Designing an antibody against YqfC

The target is sporulation protein YqfC from Caldicellulosiruptor: MKKSKTLKEVIQASQVPREIITNEPRITLIGEDEVVVENHKGLILYEEGLVKINTVRHPLYIKGSGLLIKKMDEEVMVISGRIRSIEYISLNEEKEK

The starting antibody Fv, numbered sequentially along each chain, is: VH: EVKLEESGGGLVQPGGSMKLSCAASGFTFSDYSMNWVRQSPEKGLEWVAEIRVFENEEAIYYAESVKERFTILRDDSKSSVYLQMNSLRAEDTGIYYCSRVEYKGKNVPIAYMDVWGAGTTVTVSS VL: DIQMTQSPTSLSASVGETVTITCRTSENIFNALTWYQQKQGKSPQVLVYNADKLADGVPSRFSGSGSGTQYSLKINSLQPEDFGTYYCQHSFKARRTFGGGTKLEIK

Co-folded model of the target and the binder:
Amino acid sequence: MKKSKTLKEVIQASQVPREIITNEPRITLIGEDEVVVENHKGLILYEEGLVKINTVRHPLYIKGSGLLIKKMDEEVMVISGRIRSIEYISLNEEKEK
Amino acid sequence: EVKLEESGGGLVQPGGSMKLSCAASGFTFSDYSMNWVRQSPEKGLEWVAEIRVFENEEAIYYAESVKERFTILRDDSKSSVYLQMNSLRAEDTGIYYCSRVEYKGKNVPIAYMDVWGAGTTVTVSS
Amino acid sequence: DIQMTQSPTSLSASVGETVTITCRTSENIFNALTWYQQKQGKSPQVLVYNADKLADGVPSRFSGSGSGTQYSLKINSLQPEDFGTYYCQHSFKARRTFGGGTKLEIK
Repeated sequence: MKKSKTLKEVIQASQVPREIITNEPRITLIGEDEVVVENHKGLILYEEGLVKINTVRHPLYIKGSGLLIKKMDEEVMVISGRIRSIEYISLNEEKEK
Repeated sequence: EVKLEESGGGLVQPGGSMKLSCAASGFTFSDYSMNWVRQSPEKGLEWVAEIRVFENEEAIYYAESVKERFTILRDDSKSSVYLQMNSLRAEDTGIYYCSRVEYKGKNVPIAYMDVWGAGTTVTVSS
Repeated sequence: DIQMTQSPTSLSASVGETVTITCRTSENIFNALTWYQQKQGKSPQVLVYNADKLADGVPSRFSGSGSGTQYSLKINSLQPEDFGTYYCQHSFKARRTFGGGTKLEIK
């Protein structure tokens, strides 16, 4: 009897998306017009040209113009506008300036 | 007791400069973001500037109307925040309040000014 | 910047009445809205944050409501000390704009 077979091993066999198990953010870019961020840890900053989003990793920077948060709940954030870049920016790279 | 005290207001000519000070006491100043808000009869309350402290990161934000003319500064060793105002215009006339920002909320940035000073008056007039 | 439109601009009411002040926003602010009260000659004080949460020490006759782009402050059973000016403010975008204010006059 496999009492010690972990939930992780079962989920890998069933192909459950990794971010559901590990709370990783899932980022979907649709064209240049829309970003869907799943498993976010909240909104840090919202400007017309920048949306900064908390995650279990580094903060996520979405840069562009005309940025608008169309939807936001505890798991999903939808940002529309002209998307120019999606970046993880570490504190070390910011301090090099 | 948590307290904020503004100073440095007065009469100034258009095009002139002035520096406002705000001395804080009764709390760990370096842990808090700080604001300047001004008030006039014509516009009511108008947010001016914030120096934000969040997780070892400082960021500075200005209202469009004061951008490139005003500079917000902080000195944690003196528990003080300042507003350097240059190229002053008649429209800058008002009472200037220093305020402390309280942050709530997790998924949405819930921020509000929980402590205000009594204000210092700036008059820009010929 | 997010535009904040308060209505009415001014309001007269008697002690004991119930009044409602509204704040409309130019885009969804997801309840990142704060109401302030300013009595004449004083600095503002927070009443309600997160659209509907009362700040400490605020009487329960005050209540906030709304979502999306439309928010309200309700004052039940007005007291003489409630007169003054009321402001809404958002914190959703970096530039935290205020509404134009609502002056509440008693009687």

Nothing here has been measured; every structure and every effect on binding is a prediction.

Suppose we can afford only changes that improve binding: does heavy-chain p.Glu55Pro/light-chain p.Ala94Leu qualify? It does; predicted binding goes up, and this design becomes the incumbent, the best so far and the base for further changes. Heavy-chain position 55, in CDR-H2, has no lasting target contact before or after. In CDR-L3, leucine keeps alanine's backbone hydrogen bond to target Tyr46 and its contact with target Glu47. Leucine may cover more surface, or proline may stiffen its loop, but the contacts do not say which matters.

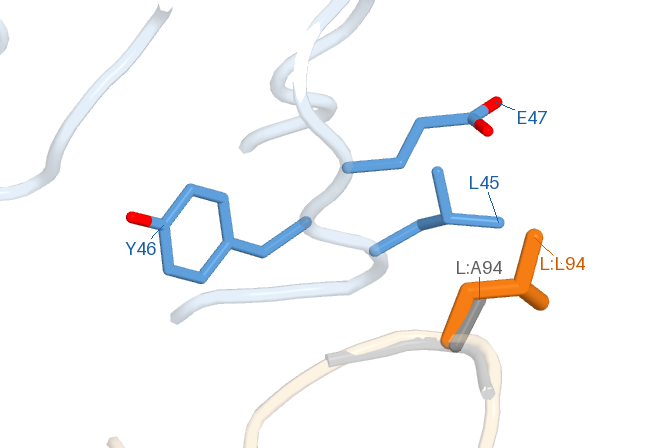
Light-chain p.Ala94Leu, with the old side chain gray, the new one orange, and target Leu45, Tyr46 and Glu47 blue. Here and below, any dashes link polar atoms that lie close in one sampled model; the description keeps to bonds found in a majority of the models.

Should we expect heavy-chain p.Val108Pro/light-chain p.Leu94Ala to keep, gain or lose binding? It is likely to keep it, and the incumbent stays. Proline in CDR-H3 rests against target Met72 as valine does, although neighboring heavy-chain Asn107 loses its backbone hydrogen bond to target Leu43. Alanine keeps the bond to target Tyr46 but lets go of Glu47, while heavy-chain Glu57 settles against target Lys52. These shifts may offset one another.

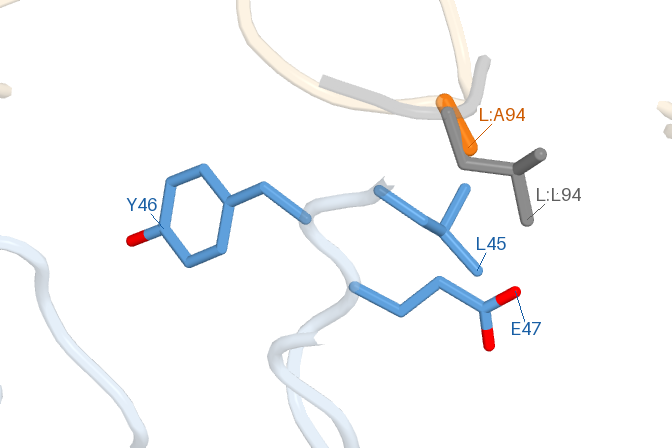
Light-chain p.Leu94Ala beside target Leu45, Tyr46 and Glu47.

How would binding shift with heavy-chain p.Glu57Arg/light-chain p.Leu94Pro? It would likely weaken greatly. In the incumbent, heavy-chain Glu57 of CDR-H2 lies near target Lys52, and light-chain Leu94 pairs its backbone with target Tyr46. The variant cannot be placed reliably, so we can only infer reasons: arginine would bring positive charge toward a lysine, and proline lacks the amide hydrogen that a backbone uses to donate a hydrogen bond.

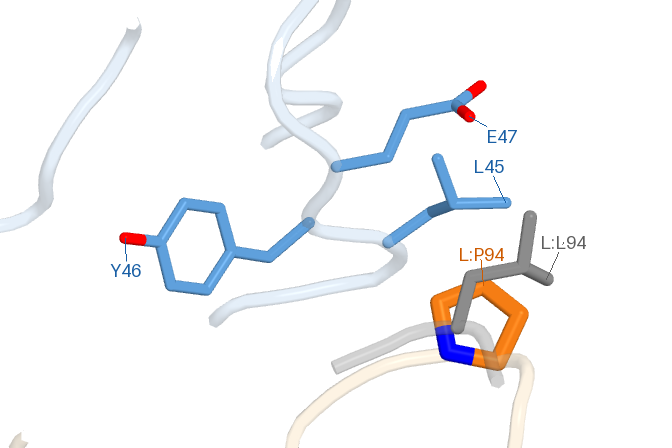
Light-chain p.Leu94Pro, laid onto the earlier pose, with target Leu45, Tyr46 and Glu47.

Does heavy-chain p.Asp31Lys/light-chain p.Glu27Tyr strengthen binding? Yes, predicted binding strengthens, and both changes enter the incumbent. Heavy-chain position 31, in CDR-H1, makes no consistent contact either way. In CDR-L1, glutamate's hydrogen bond to target Tyr46 gives way to a tyrosine that lies against target Leu68 and hydrogen-bonds to the backbone of Ile69. A ring with a polar tip plausibly suits a strand offering both a greasy side chain and an accessible backbone. The gain comes although light-chain Phe30 loses contact with target Lys71, and light-chain Phe92 with target Met72.

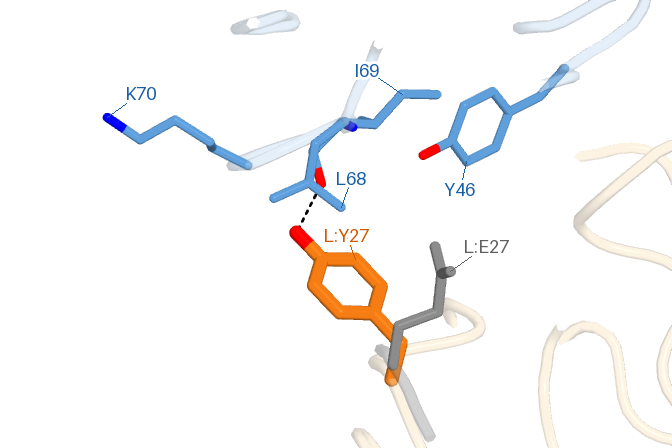
Light-chain p.Glu27Tyr among target Tyr46, Leu68, Ile69 and Lys70.

Can you tell whether heavy-chain p.Val108Ser/light-chain p.Lys93His damages the interface? Yes, binding likely suffers badly. Heavy-chain position 108 trades target Met72 for Glu74, light-chain position 93 in CDR-L3 trades target Tyr46 for Leu43 and Ile44, and the antibody sits differently. A small polar serine may be a poor partner for methionine, and histidine may not replace lysine's long stem against the tyrosine ring.

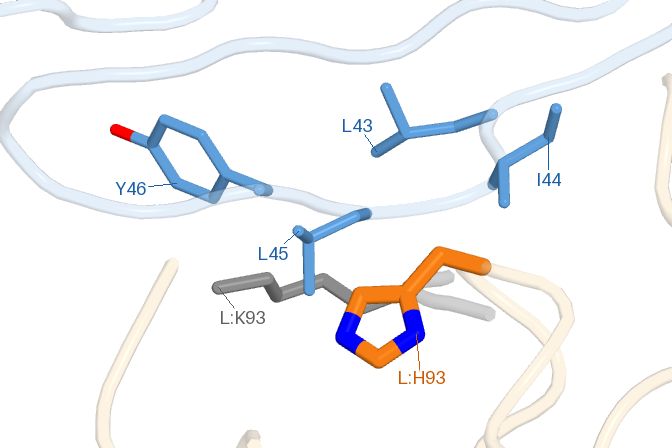
Light-chain p.Lys93His, with the old binder laid onto the new pose, beside target Leu43, Ile44, Leu45 and Tyr46.

If only better binding earns a place, does light-chain p.Phe92Trp/p.Leu94Phe earn one? It does not; predicted binding falls steeply. Light-chain Phe92, in CDR-L3, nestles among target Leu43, Tyr46 and Ile69, with light-chain Leu94 alongside target Glu47. Both replacements are bulkier, and no dependable arrangement emerges. Crowding is a reasonable guess, though this pair cannot show where.

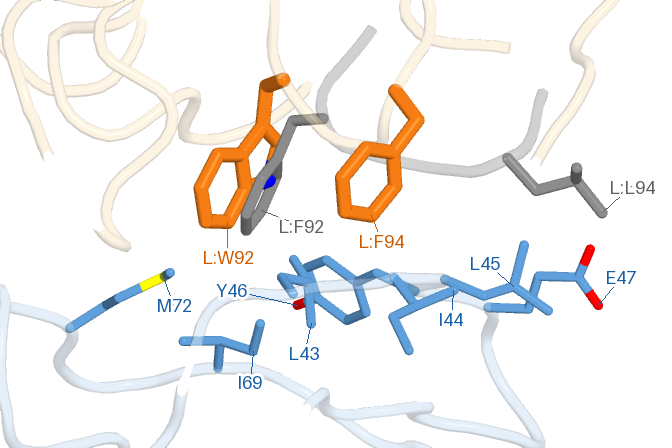
Light-chain p.Phe92Trp/p.Leu94Phe with target Leu43 through Glu47, Ile69 and Met72.

Would you expect light-chain p.Phe30Asp/p.Phe92Trp to keep, gain or lose binding? It is likely to lose a great deal. Light-chain Phe30, in CDR-L1, touches target Met72, beside the hydrophobic patch that light-chain Phe92 occupies. The new contacts are too uncertain to read, but aspartate would put a charge against a nonpolar surface, and tryptophan may again be too large.

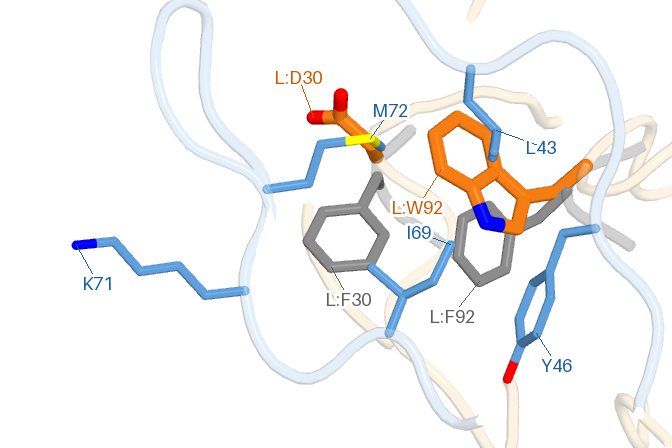
Light-chain p.Phe30Asp/p.Phe92Trp, laid onto the earlier pose, with target Leu43, Tyr46, Ile69, Lys71 and Met72.

What happens to binding if the antibody takes on heavy-chain p.Val108Pro/light-chain p.Tyr27Glu? It probably weakens sharply. Glutamate recovers its hydrogen bond to target Tyr46 but gives up tyrosine's hold on Leu68 and Ile69. Proline still meets target Met72, while heavy-chain Asn107 loses target Leu43 and Glu74. Light-chain Phe30 and Phe92 regain contacts, evidently without compensating. Since the same proline appeared in a roughly neutral design, losing the tyrosine is the likelier cause.

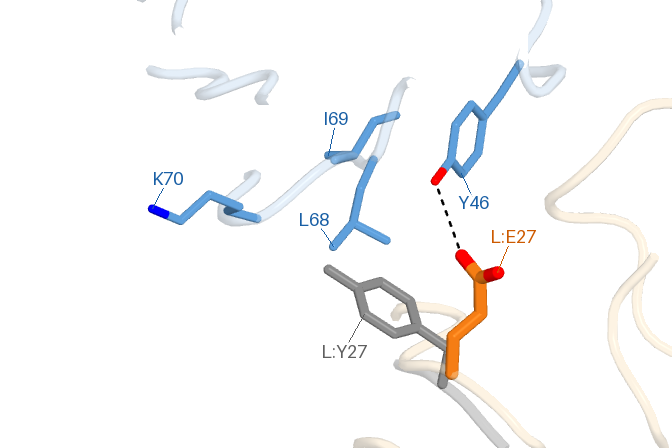
Light-chain p.Tyr27Glu near target Tyr46, Leu68, Ile69 and Lys70.

Is binding stronger with light-chain p.Phe30Leu/p.Phe92Ser? No, it is predicted to be much weaker. The changes remove the aromatic rings facing target Met72 and the patch of Leu43, Tyr46 and Ile69, and the antibody finds no convincing position. Leucine at least stays hydrophobic, whereas serine would probably leave the patch uncovered.

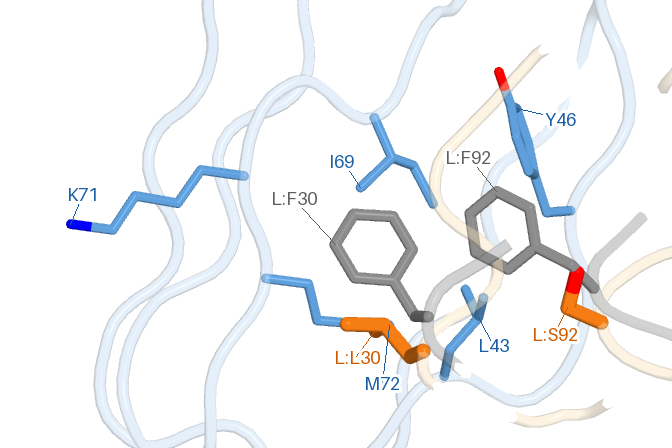
Light-chain p.Phe30Leu/p.Phe92Ser, laid onto the earlier pose, with target Leu43, Tyr46, Ile69, Lys71 and Met72.

Would you say light-chain p.Phe92Trp/p.Leu94Ala harms the interface? Yes, binding likely suffers severely. There is no trustworthy structure to inspect, but alanine at light-chain position 94 has already supported the backbone bond to target Tyr46. Suspicion therefore falls on tryptophan, whose double ring may not fit where phenylalanine meets target Leu43, Tyr46 and Ile69.

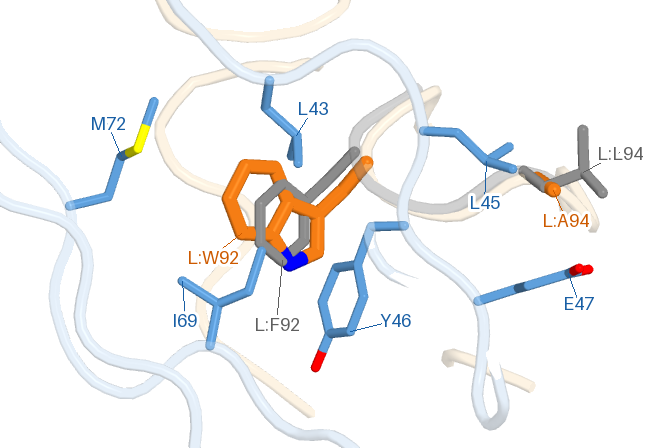
Light-chain p.Phe92Trp/p.Leu94Ala with target Leu43, Leu45, Tyr46, Glu47, Ile69 and Met72.

With a budget only for improvements, do we pay for heavy-chain p.Lys106Tyr/light-chain p.Leu94Trp? We do not; computed binding drops a long way. Heavy-chain Lys106, in CDR-H3, only grazes target Lys41 and Gly42, while light-chain Leu94 sits against the target strand at Tyr46 and Glu47. Where the new rings go is unresolved. Either could obstruct the approach, and tryptophan might disturb the backbone pairing.

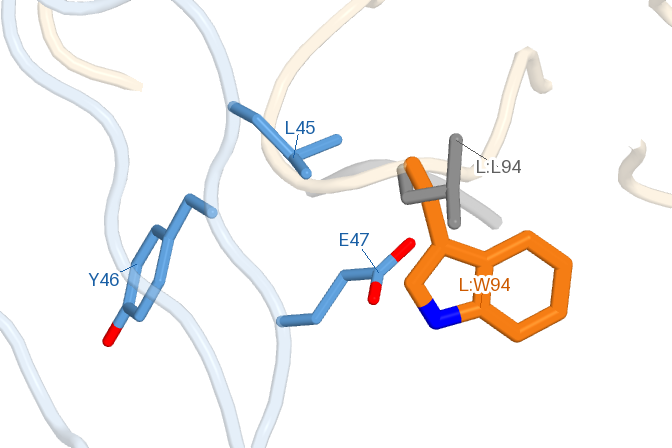
Light-chain p.Leu94Trp beside target Leu45, Tyr46 and Glu47.

Is heavy-chain p.Arg52Ser/p.Asn107Val expected to keep, gain or lose binding? It is likely to keep it, so the incumbent stands. Serine in CDR-H2 gives up arginine's faint contact with target Ile44 and Leu45. Valine retains asparagine's backbone bond to target Leu43 and contact with Glu74, and adds His40, Met72 and Asp73. Further contacts form elsewhere, including heavy-chain Pro55 with target Ile44. More contacts need not mean better predicted binding, though losing the arginine could be masking a benefit.

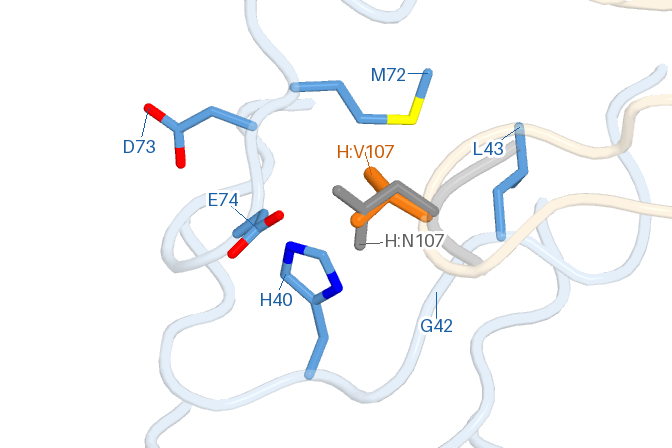
Heavy-chain p.Asn107Val among target His40, Gly42, Leu43, Met72, Asp73 and Glu74.

Which way would binding move with heavy-chain p.Glu57Trp/light-chain p.Leu94Arg? It would likely become far weaker. Tryptophan cannot keep glutamate's salt bridge to target Lys52. Arginine might seem a good replacement for a leucine next to target Glu47, but target Lys52 is also nearby and could repel it. With the variant's placement uncertain, both explanations remain conjecture.

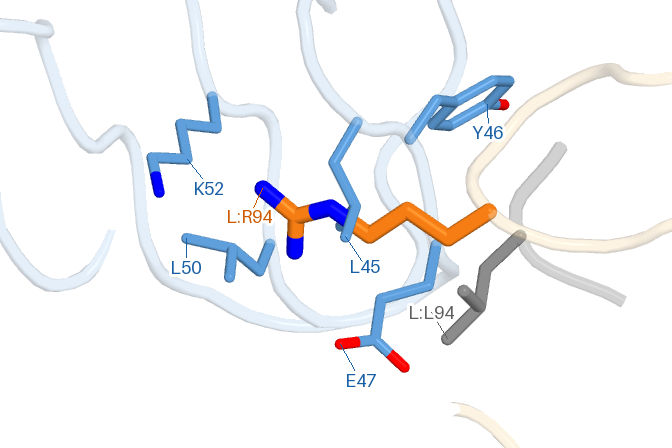
Light-chain p.Leu94Arg, laid onto the earlier pose, with target Leu45, Tyr46, Glu47, Leu50 and Lys52.

Does heavy-chain p.Asn56Ser/light-chain p.Leu94His tighten binding? No, predicted binding is far weaker, and no reliable complex emerges. Heavy-chain Asn56, in CDR-H2, has no stable target contact in the incumbent, which points tentatively to the histidine. Its rigid polar ring may fit less well than leucine beside target Tyr46 and Glu47.

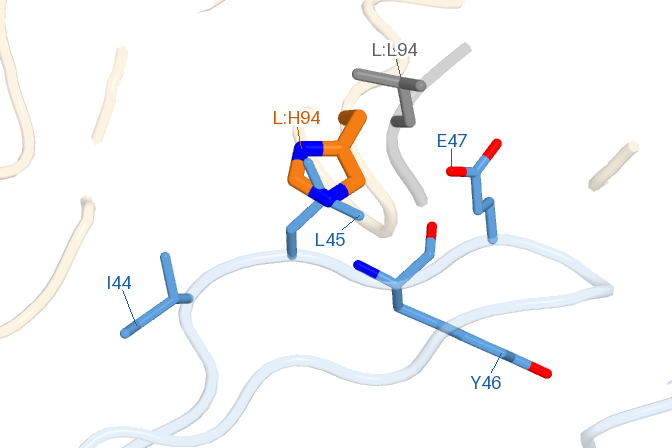
Light-chain p.Leu94His, laid onto the earlier pose, with target Ile44, Leu45, Tyr46 and Glu47.

Can you judge whether heavy-chain p.Pro109Leu/light-chain p.Tyr27Leu hurts the interface? Yes, binding likely suffers. The heavy-chain leucine keeps proline's contact with target Leu43 and adds Met72, but CDR-H3 rearranges: heavy-chain Val108 leaves target Met72 and takes over the backbone bond to target Leu43 from heavy-chain Asn107. The light-chain leucine holds neither of tyrosine's partners, target Leu68 and Ile69. The shifted loop, the missing tyrosine or both could account for the loss.

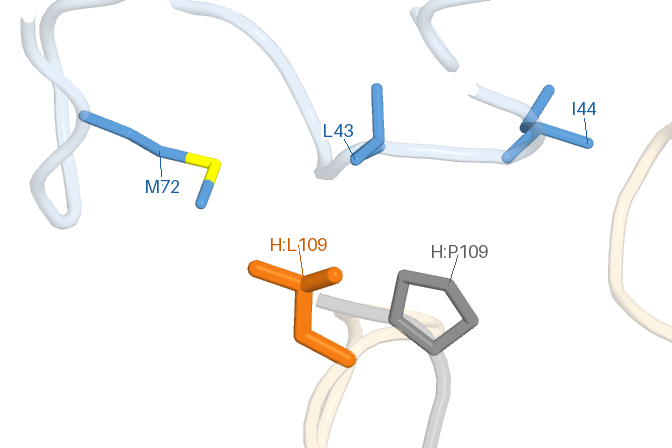
Heavy-chain p.Pro109Leu with target Leu43, Ile44 and Met72.

If we keep only gains in binding, does heavy-chain p.Glu57Trp/light-chain p.Tyr27Trp make the cut? It does not; modelled binding declines greatly. The heavy-chain tryptophan reaches target Leu91 but sacrifices the salt bridge to Lys52. The light-chain tryptophan still covers target Leu68 but lacks the hydrogen bond to Ile69. Nonpolar bulk seems a poor substitute for these polar interactions, though their separate costs are unknown.

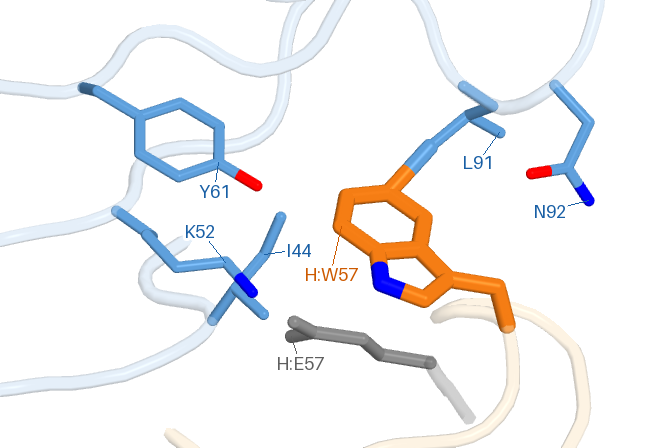
Heavy-chain p.Glu57Trp with target Ile44, Lys52, Tyr61, Leu91 and Asn92.

Do you expect heavy-chain p.Glu102Val/light-chain p.Arg96Pro to keep, gain or lose binding? It is likely to gain, and this design becomes the incumbent. Neither position, in CDR-H3 and CDR-L3 respectively, steadily touches the target before or after. Elsewhere, heavy-chain Asn56 now meets target Pro59, heavy-chain Glu57 meets target Ile44, and light-chain Phe30 meets target Ile69. The changes may act indirectly through loop shape, but the contacts do not establish how, or which deserves credit.

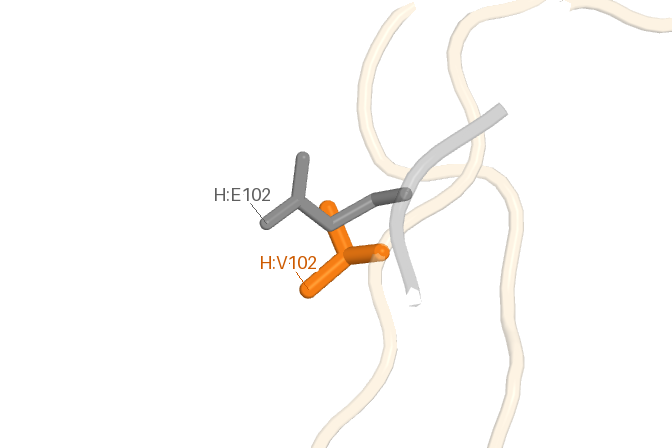
Heavy-chain p.Glu102Val, with no target residue close enough to be drawn.

That incumbent is the best design overall, carrying heavy-chain p.Asp31Lys/p.Glu55Pro/p.Glu102Val and light-chain p.Glu27Tyr/p.Ala94Leu/p.Arg96Pro. It is predicted to bind far better than the start, with moderate confidence in the modelled interface. Its sequence is: VH: EVKLEESGGGLVQPGGSMKLSCAASGFTFSKYSMNWVRQSPEKGLEWVAEIRVFPNEEAIYYAESVKERFTILRDDSKSSVYLQMNSLRAEDTGIYYCSRVVYKGKNVPIAYMDVWGAGTTVTVSS VL: DIQMTQSPTSLSASVGETVTITCRTSYNIFNALTWYQQKQGKSPQVLVYNADKLADGVPSRFSGSGSGTQYSLKINSLQPEDFGTYYCQHSFKLRPTFGGGTKLEIK

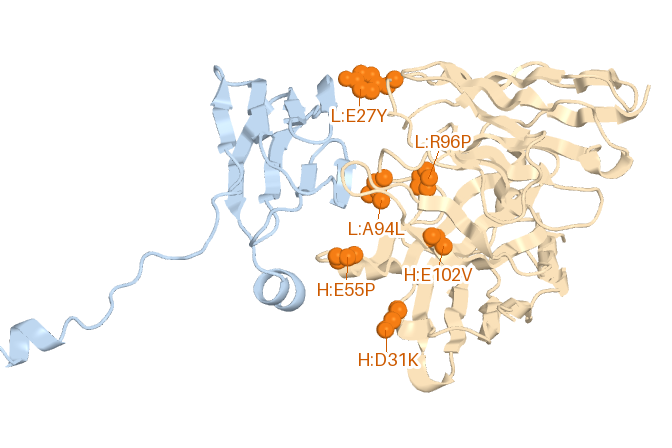
The whole final complex, target pale blue and binder pale orange, with side chains that differ from the start as orange spheres.

What, then, does YqfC want from a binder? The predictions favor hydrophobic cover for target Leu43, Tyr46, Ile69 and Met72, supplied by light-chain Phe30 and Phe92 and by compact heavy-chain Val108 and Pro109. They favor tyrosine at light-chain position 27, where it both covers target Leu68 and bonds to the backbone of Ile69. They also favor keeping the backbone pairings of light-chain position 94, as leucine or alanine, with target Tyr46, and of heavy-chain position 107 with target Leu43. Alongside these, the final model has heavy-chain Phe54 and Tyr61 against target Ile44 and Leu45, and acidic heavy-chain Glu57 and Glu58 in salt bridges with target Lys52 and Lys95.

Because the changes come in pairs, each warning is an inference. The predictions disfavor tryptophan or serine at light-chain position 92; aromatic residues, arginine or proline at light-chain position 94; and giving up light-chain Tyr27, light-chain Phe30 or heavy-chain Glu57. They favor preserving those fitted contacts while exploring loop positions that do not touch the target themselves.